# Reading an antibody interface with a bacterial disulfide oxidoreductase

The target is a bacterial disulfide oxidoreductase: MRRTEDGKLEVFVYGTGIICASCVNAPSSEETASWLQSLFNRKYGEQIHVRYIDFQKPTNEEEKAFARRMMLEDLWYPVVLIEDEIVTEGNPNLKKIFKKLDQLGIKPIEDE

The starting binder is an antibody Fv: VH: EVTLKESGPALVKPTQTLTLTCTFSGFSLATVRPTAGWIRQPPGKALEWLANIDKRDNKDYNPSLKNRLTISKDTSKNQVVLTMTNMDPVDTATYYCARIQVIALAVWGQGTMVTVSS VL: DIQMTQSPSSLSASVGDRVTITCLASEDVDFALAWYQQKPGKAPKLLIYAAFKLPSGVPSRFSGSGSGTDYTLTISSLQPEDFATYYCQQFGDLPYTFGGGTKVEIK

Backbone model:
Amino acid sequence: MRRTEDGKLEVFVYGTGIICASCVNAPSSEETASWLQSLFNRKYGEQIHVRYIDFQKPTNEEEKAFARRMMLEDLWYPVVLIEDEIVTEGNPNLKKIFKKLDQLGIKPIEDE
Amino acid sequence: EVTLKESGPALVKPTQTLTLTCTFSGFSLATVRPTAGWIRQPPGKALEWLANIDKRDNKDYNPSLKNRLTISKDTSKNQVVLTMTNMDPVDTATYYCARIQVIALAVWGQGTMVTVSS
Amino acid sequence: DIQMTQSPSSLSASVGDRVTITCLASEDVDFALAWYQQKPGKAPKLLIYAAFKLPSGVPSRFSGSGSGTDYTLTISSLQPEDFATYYCQQFGDLPYTFGGGTKVEIK
């Protein structure tokens, strides 16, 4: 299970900071990672850390391999990975993300 | 500038099939492959979601309009197409197309008014 | 279907007023909620996404809050260009239903 040193589950967002004409009026991939972190803080507290990776500037072999996979499979960024599984591509699907987190035992901080 | 423009007939007779097109300008559907959706608004009433199509041609439809709606992409014309069968006067509305991003309808067309009348 | 109940249906306010619009979902939508502004004769414009996030270019006087089933749009100091109809929409489950709208009128 991918976790930070302080035990937070890592959620990866692969995207790019390079602005394209097709991205007008849309948040960047990095903005998507930022709002996902804010949303997870509200729902799950300190249990989750969102890590943004620019697939055009990979820093290690794992990131390079996934960047190649994005190209080969024509994945639509931003891509959200949890436990090495692609949970969403393009527009984040919160229902799928929350379902995956529940399957991993990550529970909301608020009681019924 | 990225824009969406709806086109189609302004007047449709009851029982006829409505075909609307949404033309994207400022980028290519073949390259960008946005998630697109259709929404309608009867005069003076609330908005109603109709259909979505994503980059992989997965489609979602409003179940209240079951079997009347078909959404598709024509990348050669840079268009998303909505077909709605068996039109009725209650379907009189402004029809909008939109680009879906970040769990929202991020960019809207200007809308096209469709009146269904004898 | 998730029913979205928006209140009030209309309100009158003066420039500078603090305005609050609420949206109540029949089921938990888990922050999958957007707010739109629509002026007469115009298409809606995205104002808030993910319940609390402002897109680039939206004035900071607009804010969104809430969780679960209860969501709020706040305009901290109403401006002349803010007189419009406001809609919420949920993206928690299909069909992606809208609220009935709130018309904000000048007093």

The site combines helices bearing W35, L39, R42, L94 and K95 with loops bearing S22, D74, W76 and N91, plus E89 on a strand. Binder residues are marked HC (heavy chain) or LC (light chain) and numbered sequentially along each chain; unmarked residues belong to the target.

Nothing here is measured: structures and binding outcomes are all a model's predictions. Each trial modifies the parent sequence, meaning the best design so far.

## 1. LC G92Y

LC G92, in CDR-L3, only grazes K95. How does LC G92Y affect recognition of the target?

Predicted recognition improves, and the mutation is kept. The tyrosine rests against K95, probably supplying contact surface that glycine lacks.

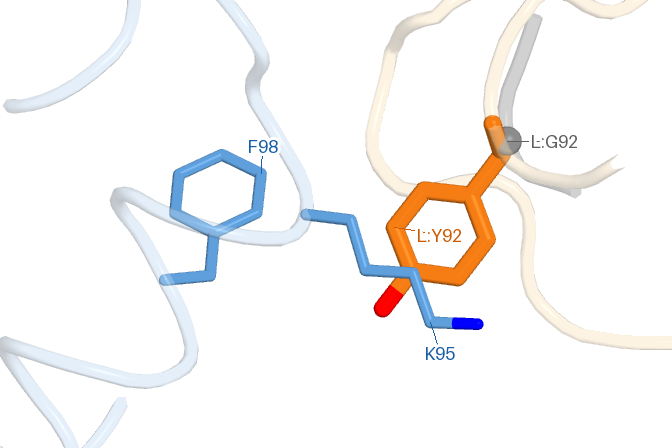
LC G92Y appears near K95 and F98, with the old side chain gray, the new orange and target residues blue. In every panel, a dashed line is a polar contact in that particular model; only those that persist from model to model count as bonds in the text.

## 2. HC R33K

HC R33, in CDR-H1, forms a salt bridge with D74 and leans on W76. Does HC R33K do anything to binding?

Not really: it is computed to be neutral, so the parent sequence stays. Lysine loses the W76 contact but keeps the bridge, suggesting that either positive side chain serves.

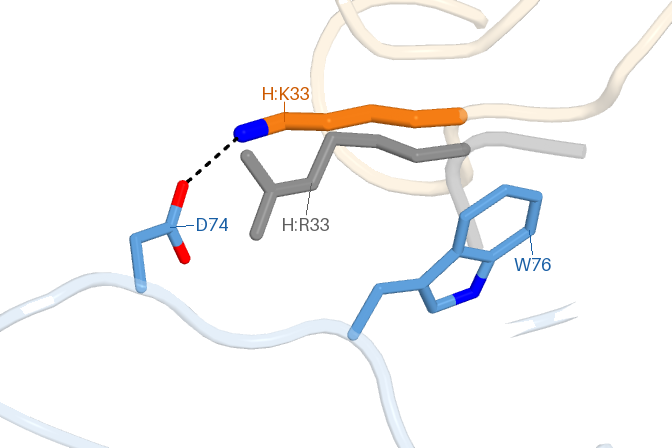
HC R33K is shown with D74 and W76.

## 3. HC R56N and HC Q101M

HC R56 in CDR-H2 pairs with E89, while HC Q101 in CDR-H3 contacts A26. Would HC R56N with HC Q101M be a step backward?

Yes, predicted binding worsens greatly, and both are dropped. No reliable bound arrangement emerges. Removing the charge facing E89 may contribute, but the two effects cannot be separated.

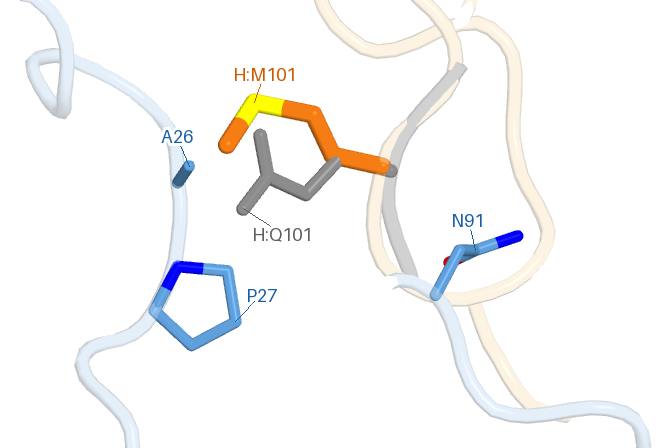
HC Q101M is shown with A26, P27 and N91.

## 4. LC F31Y and LC Y92W

LC F31, in CDR-L1, lies against L39, R42 and K43, and LC Y92 against K95. Would LC F31Y with LC Y92W tighten or loosen the grip?

Tighten it, the model predicts, and both carry forward. LC Y31 retains L39 and R42, while LC W92 spans L94, K95 and F98. The larger ring plausibly covers more nonpolar helix surface, though either mutation could contribute.

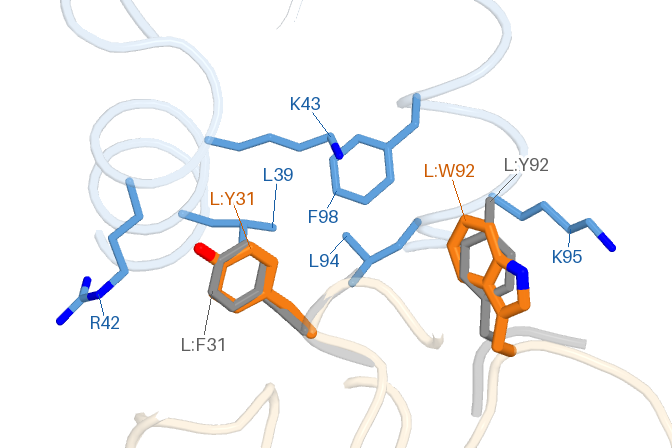
LC F31Y and LC Y92W appear with L39, R42, L94, K95 and F98.

## 5. LC F52D and LC K53R

In CDR-L2, LC F52 covers S38, L39 and R42, and LC K53 touches W35. Which binds more strongly, the parent sequence or a variant with LC F52D and LC K53R?

The parent sequence does, by prediction, and it stays. LC R53 still touches W35, while LC D52 trades the ring's packing for a salt bridge with R42. That bridge may not repay the lost nonpolar contact.

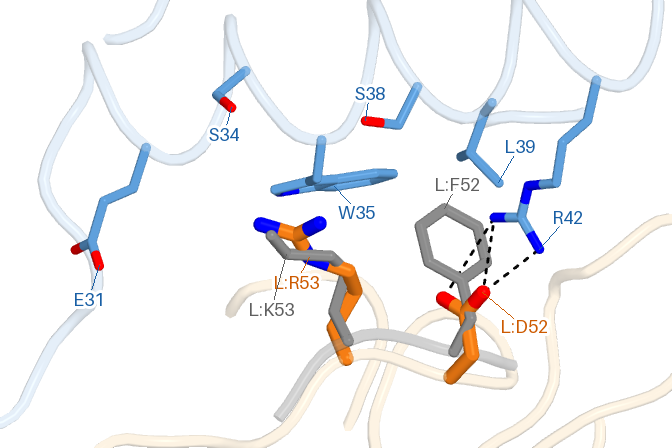
LC F52D and LC K53R appear with W35, S38, L39 and R42.

## 6. HC R33K and HC P34F

HC R33 engages W76 and both the charge and backbone of D74; HC P34 has no lasting target contact. After HC R33K and HC P34F, does the binder attach better?

Yes, modelled attachment improves, and both are kept. HC K33 holds D74 and W76 without the backbone hydrogen bond, HC F34 brushes W76, and HC K55 loses its packing against W76 and E89. Lysine alone is neutral in trial 2, which points to phenylalanine, perhaps through loop shape. The contacts do not explain the gain.

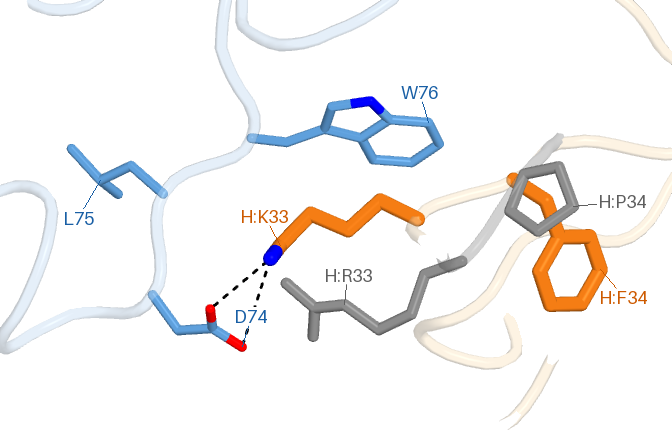
HC R33K and HC P34F appear with D74, L75 and W76.

## 7. HC Q101G and LC W92Y

HC Q101 meets A26, and LC W92 covers L94, K95 and F98. What do HC Q101G and LC W92Y do to recognition?

Predicted recognition suffers, so neither is kept. LC Y92 reaches only K95, and HC G101 skims N91. HC R99 loses its hydrogen bond to the S22 backbone, although HC K33 gains one to that of L75. Reduced packing at either mutated position could be responsible.

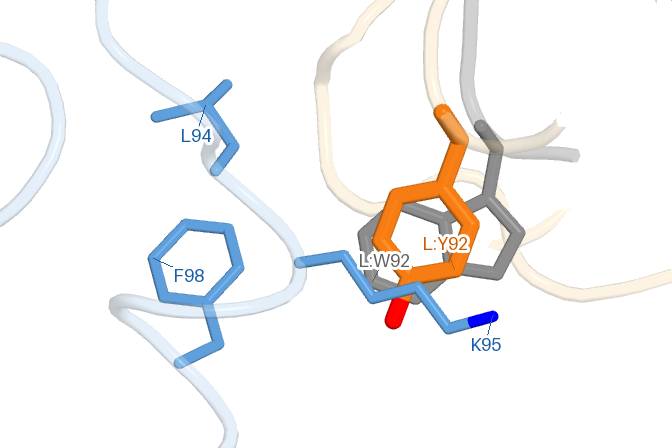
LC W92Y is shown with L94, K95 and F98.

## 8. HC R56N and HC Q101G

HC R56 bridges to E89, and HC Q101 rests on A26. Does combining HC R56N with HC Q101G change binding at all?

Yes, it weakens computed binding, and the pair is discarded. HC N56 has no stable target contact. New hydrogen bonds, from the HC G101 backbone to N91 and from HC K33 to the D74 backbone, apparently cannot replace the lost bridge and packing.

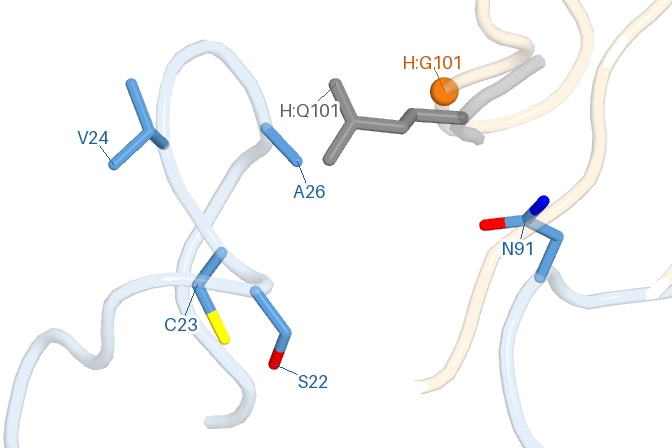
HC Q101G is shown with S22, A26 and N91.

## 9. LC Y31L and LC F52Y

LC Y31 and LC F52 both press on L39 and R42, also reaching K43 and S38 respectively. Would LC Y31L with LC F52Y set the binder back?

Yes, predicted binding worsens sharply, and the parent sequence stands. The model cannot place this variant confidently. Losing one ring or adding a hydroxyl to the other might spoil the fit against this helix.

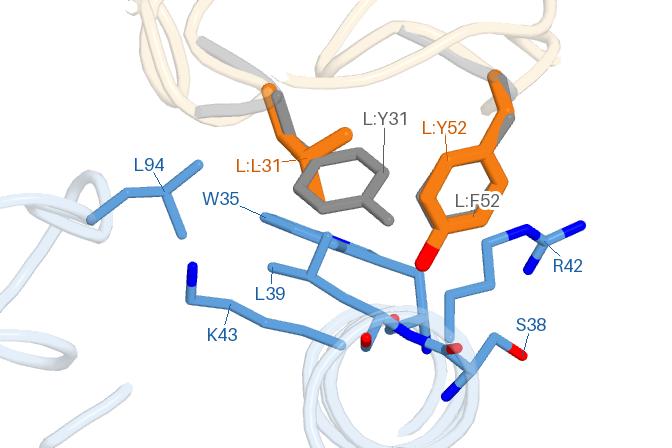
LC Y31L and LC F52Y are overlaid on the parent sequence's pose near S38, L39, R42 and K43.

## 10. HC T35E and HC K55S

HC T35 in CDR-H1 lightly touches W76 and N91, while HC K55 in CDR-H2 now lacks a consistent target partner. Would HC T35E with HC K55S tighten or loosen the hold?

It is predicted to tighten, and both join the parent sequence. HC E35 hydrogen-bonds to N91, and HC S55 grazes W76, while HC V2 loses contact with S22. Glutamate's longer reach toward the N91 amide may help, but its effect is not isolated.

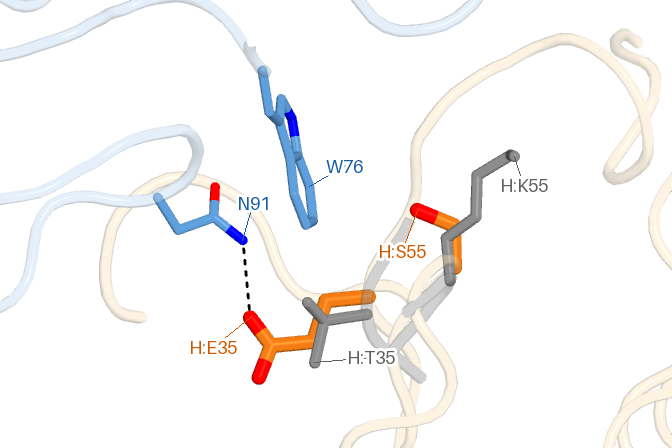
HC T35E and HC K55S appear with W76 and N91.

## 11. HC N58D and LC F52D

HC N58, in CDR-H2, makes no persistent target contact; LC F52 covers S38, L39 and R42. How does HC N58D with LC F52D rank against the parent sequence?

The parent sequence is expected to bind more strongly and is retained. LC D52 again bridges to R42, HC R56 gains packing against E89, and LC K53 hydrogen-bonds to S38. As in trial 5, the missing ring is the likely cost, though it never changes alone.

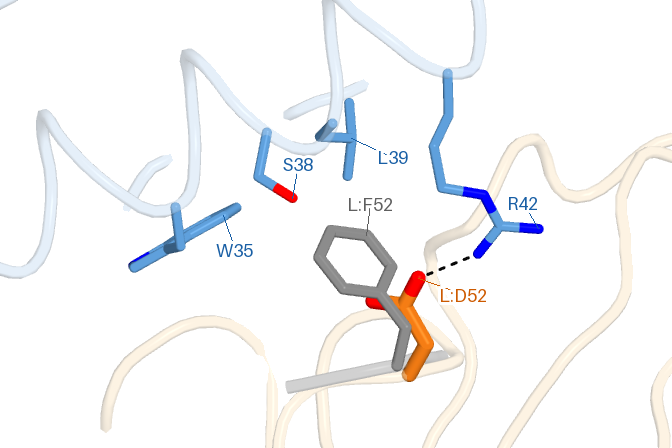
LC F52D is shown with S38, L39 and R42.

## 12. HC I103D

HC I103, in CDR-H3, nestles against W35 and L94. Does the binder attach better after HC I103D?

No, it is predicted to attach less well, so isoleucine stays. Aspartate only brushes P92 and L94. A short, charged side chain probably suits this hydrophobic patch poorly, since burying it means stripping away water.

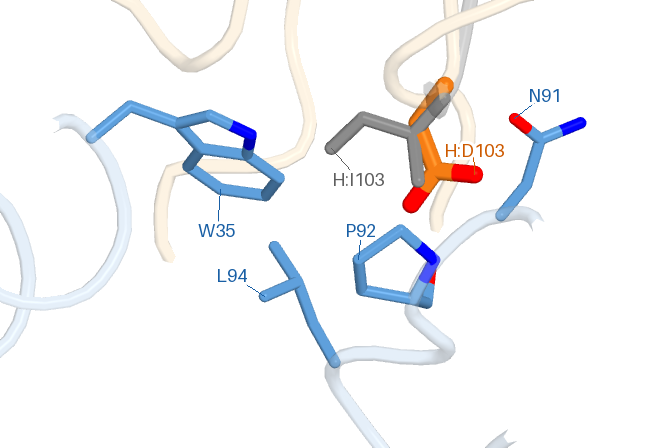
HC I103D is shown with W35, P92 and L94.

## 13. HC K33F

HC K33 pairs with D74 and lies along W76. How does recognition respond to HC K33F?

Modelled recognition suffers, and lysine is retained. The ring contacts W76, G90 and N91, but the salt bridge disappears and the binder shifts. HC S55 and HC R56 gain packing, while HC D54 leaves W76 and HC V102 loses its backbone hydrogen bond to N91. A positive charge here likely helps anchor the binder.

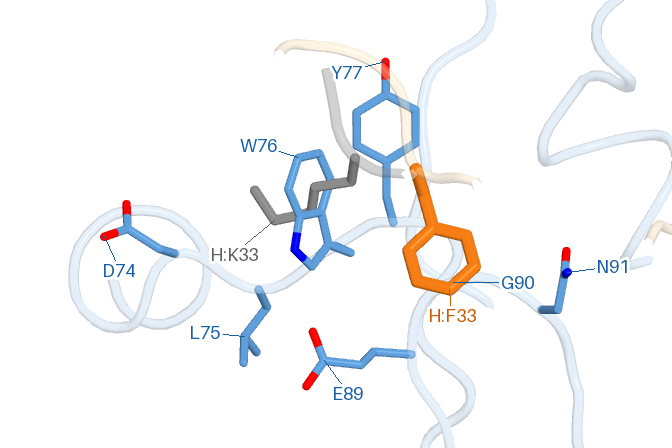
HC K33F is shown with D74, W76, G90 and N91.

## 14. HC V32T

HC V32, in CDR-H1, sits against A21 and S22. Does HC V32T make any difference to binding?

Not really: the prediction is about the same, and valine stays. The similarly sized but more polar threonine holds neither contact, suggesting that this packing contributes little.

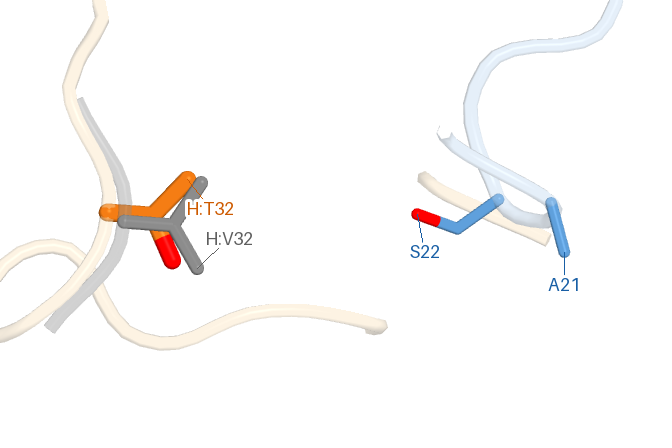
HC V32T is shown with A21 and S22.

## 15. HC S55L and HC I100Q

HC S55 skims W76, and HC I100 in CDR-H3 hydrogen-bonds to N91 through its backbone. Would HC S55L with HC I100Q be a step backward?

Yes, computed binding worsens, and neither is adopted. Leucine settles against W76 and glutamine preserves the backbone bond, so the contacts leave this loss unexplained.

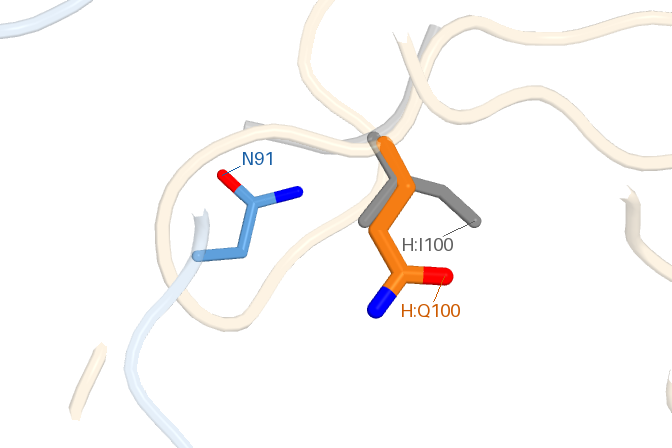
HC I100Q is shown with N91.

## The resulting design and what the target wants

The best design comes from trial 10 and carries HC R33K, HC P34F, HC T35E, HC K55S, LC F31Y and LC G92W. Its interface is confidently modelled, and its predicted binding is far better than the starting binder's.

Its sequence is: VH: EVTLKESGPALVKPTQTLTLTCTFSGFSLATVKFEAGWIRQPPGKALEWLANIDSRDNKDYNPSLKNRLTISKDTSKNQVVLTMTNMDPVDTATYYCARIQVIALAVWGQGTMVTVSS VL: DIQMTQSPSSLSASVGDRVTITCLASEDVDYALAWYQQKPGKAPKLLIYAAFKLPSGVPSRFSGSGSGTDYTLTISSLQPEDFATYYCQQFWDLPYTFGGGTKVEIK

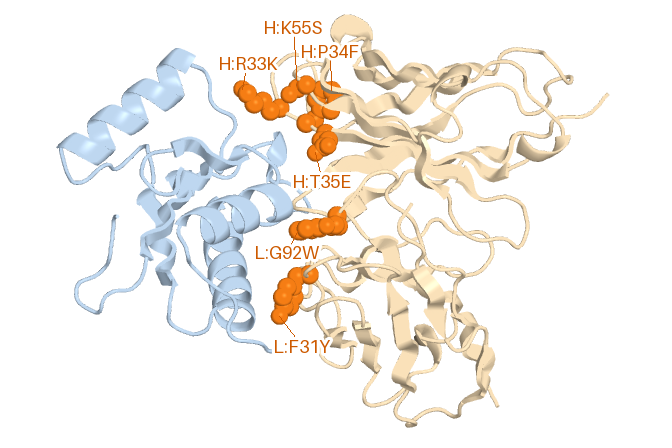
The final complex shows the target in pale blue, the binder in pale orange and side chains changed from the start as orange spheres.

Against the helices, the predictions favor aromatic and hydrophobic side chains: LC W92 over L94, K95 and F98, LC Y31 and LC F52 over L39 and R42, and HC I103 against W35 and L94. Around the loops and strand, they favor polar partners: a positive residue at HC 33 for D74, HC R56 for E89, and HC E35 for N91. HC F34, a small HC S55 and HC Q101 against A26 accompany these, though many of these preferences rest on paired mutations.

The predictions argue against putting aspartate on the hydrophobic patches or removing the charges facing D74 and E89. An added contact does not guarantee improvement, so weigh it against what the old residue supplies.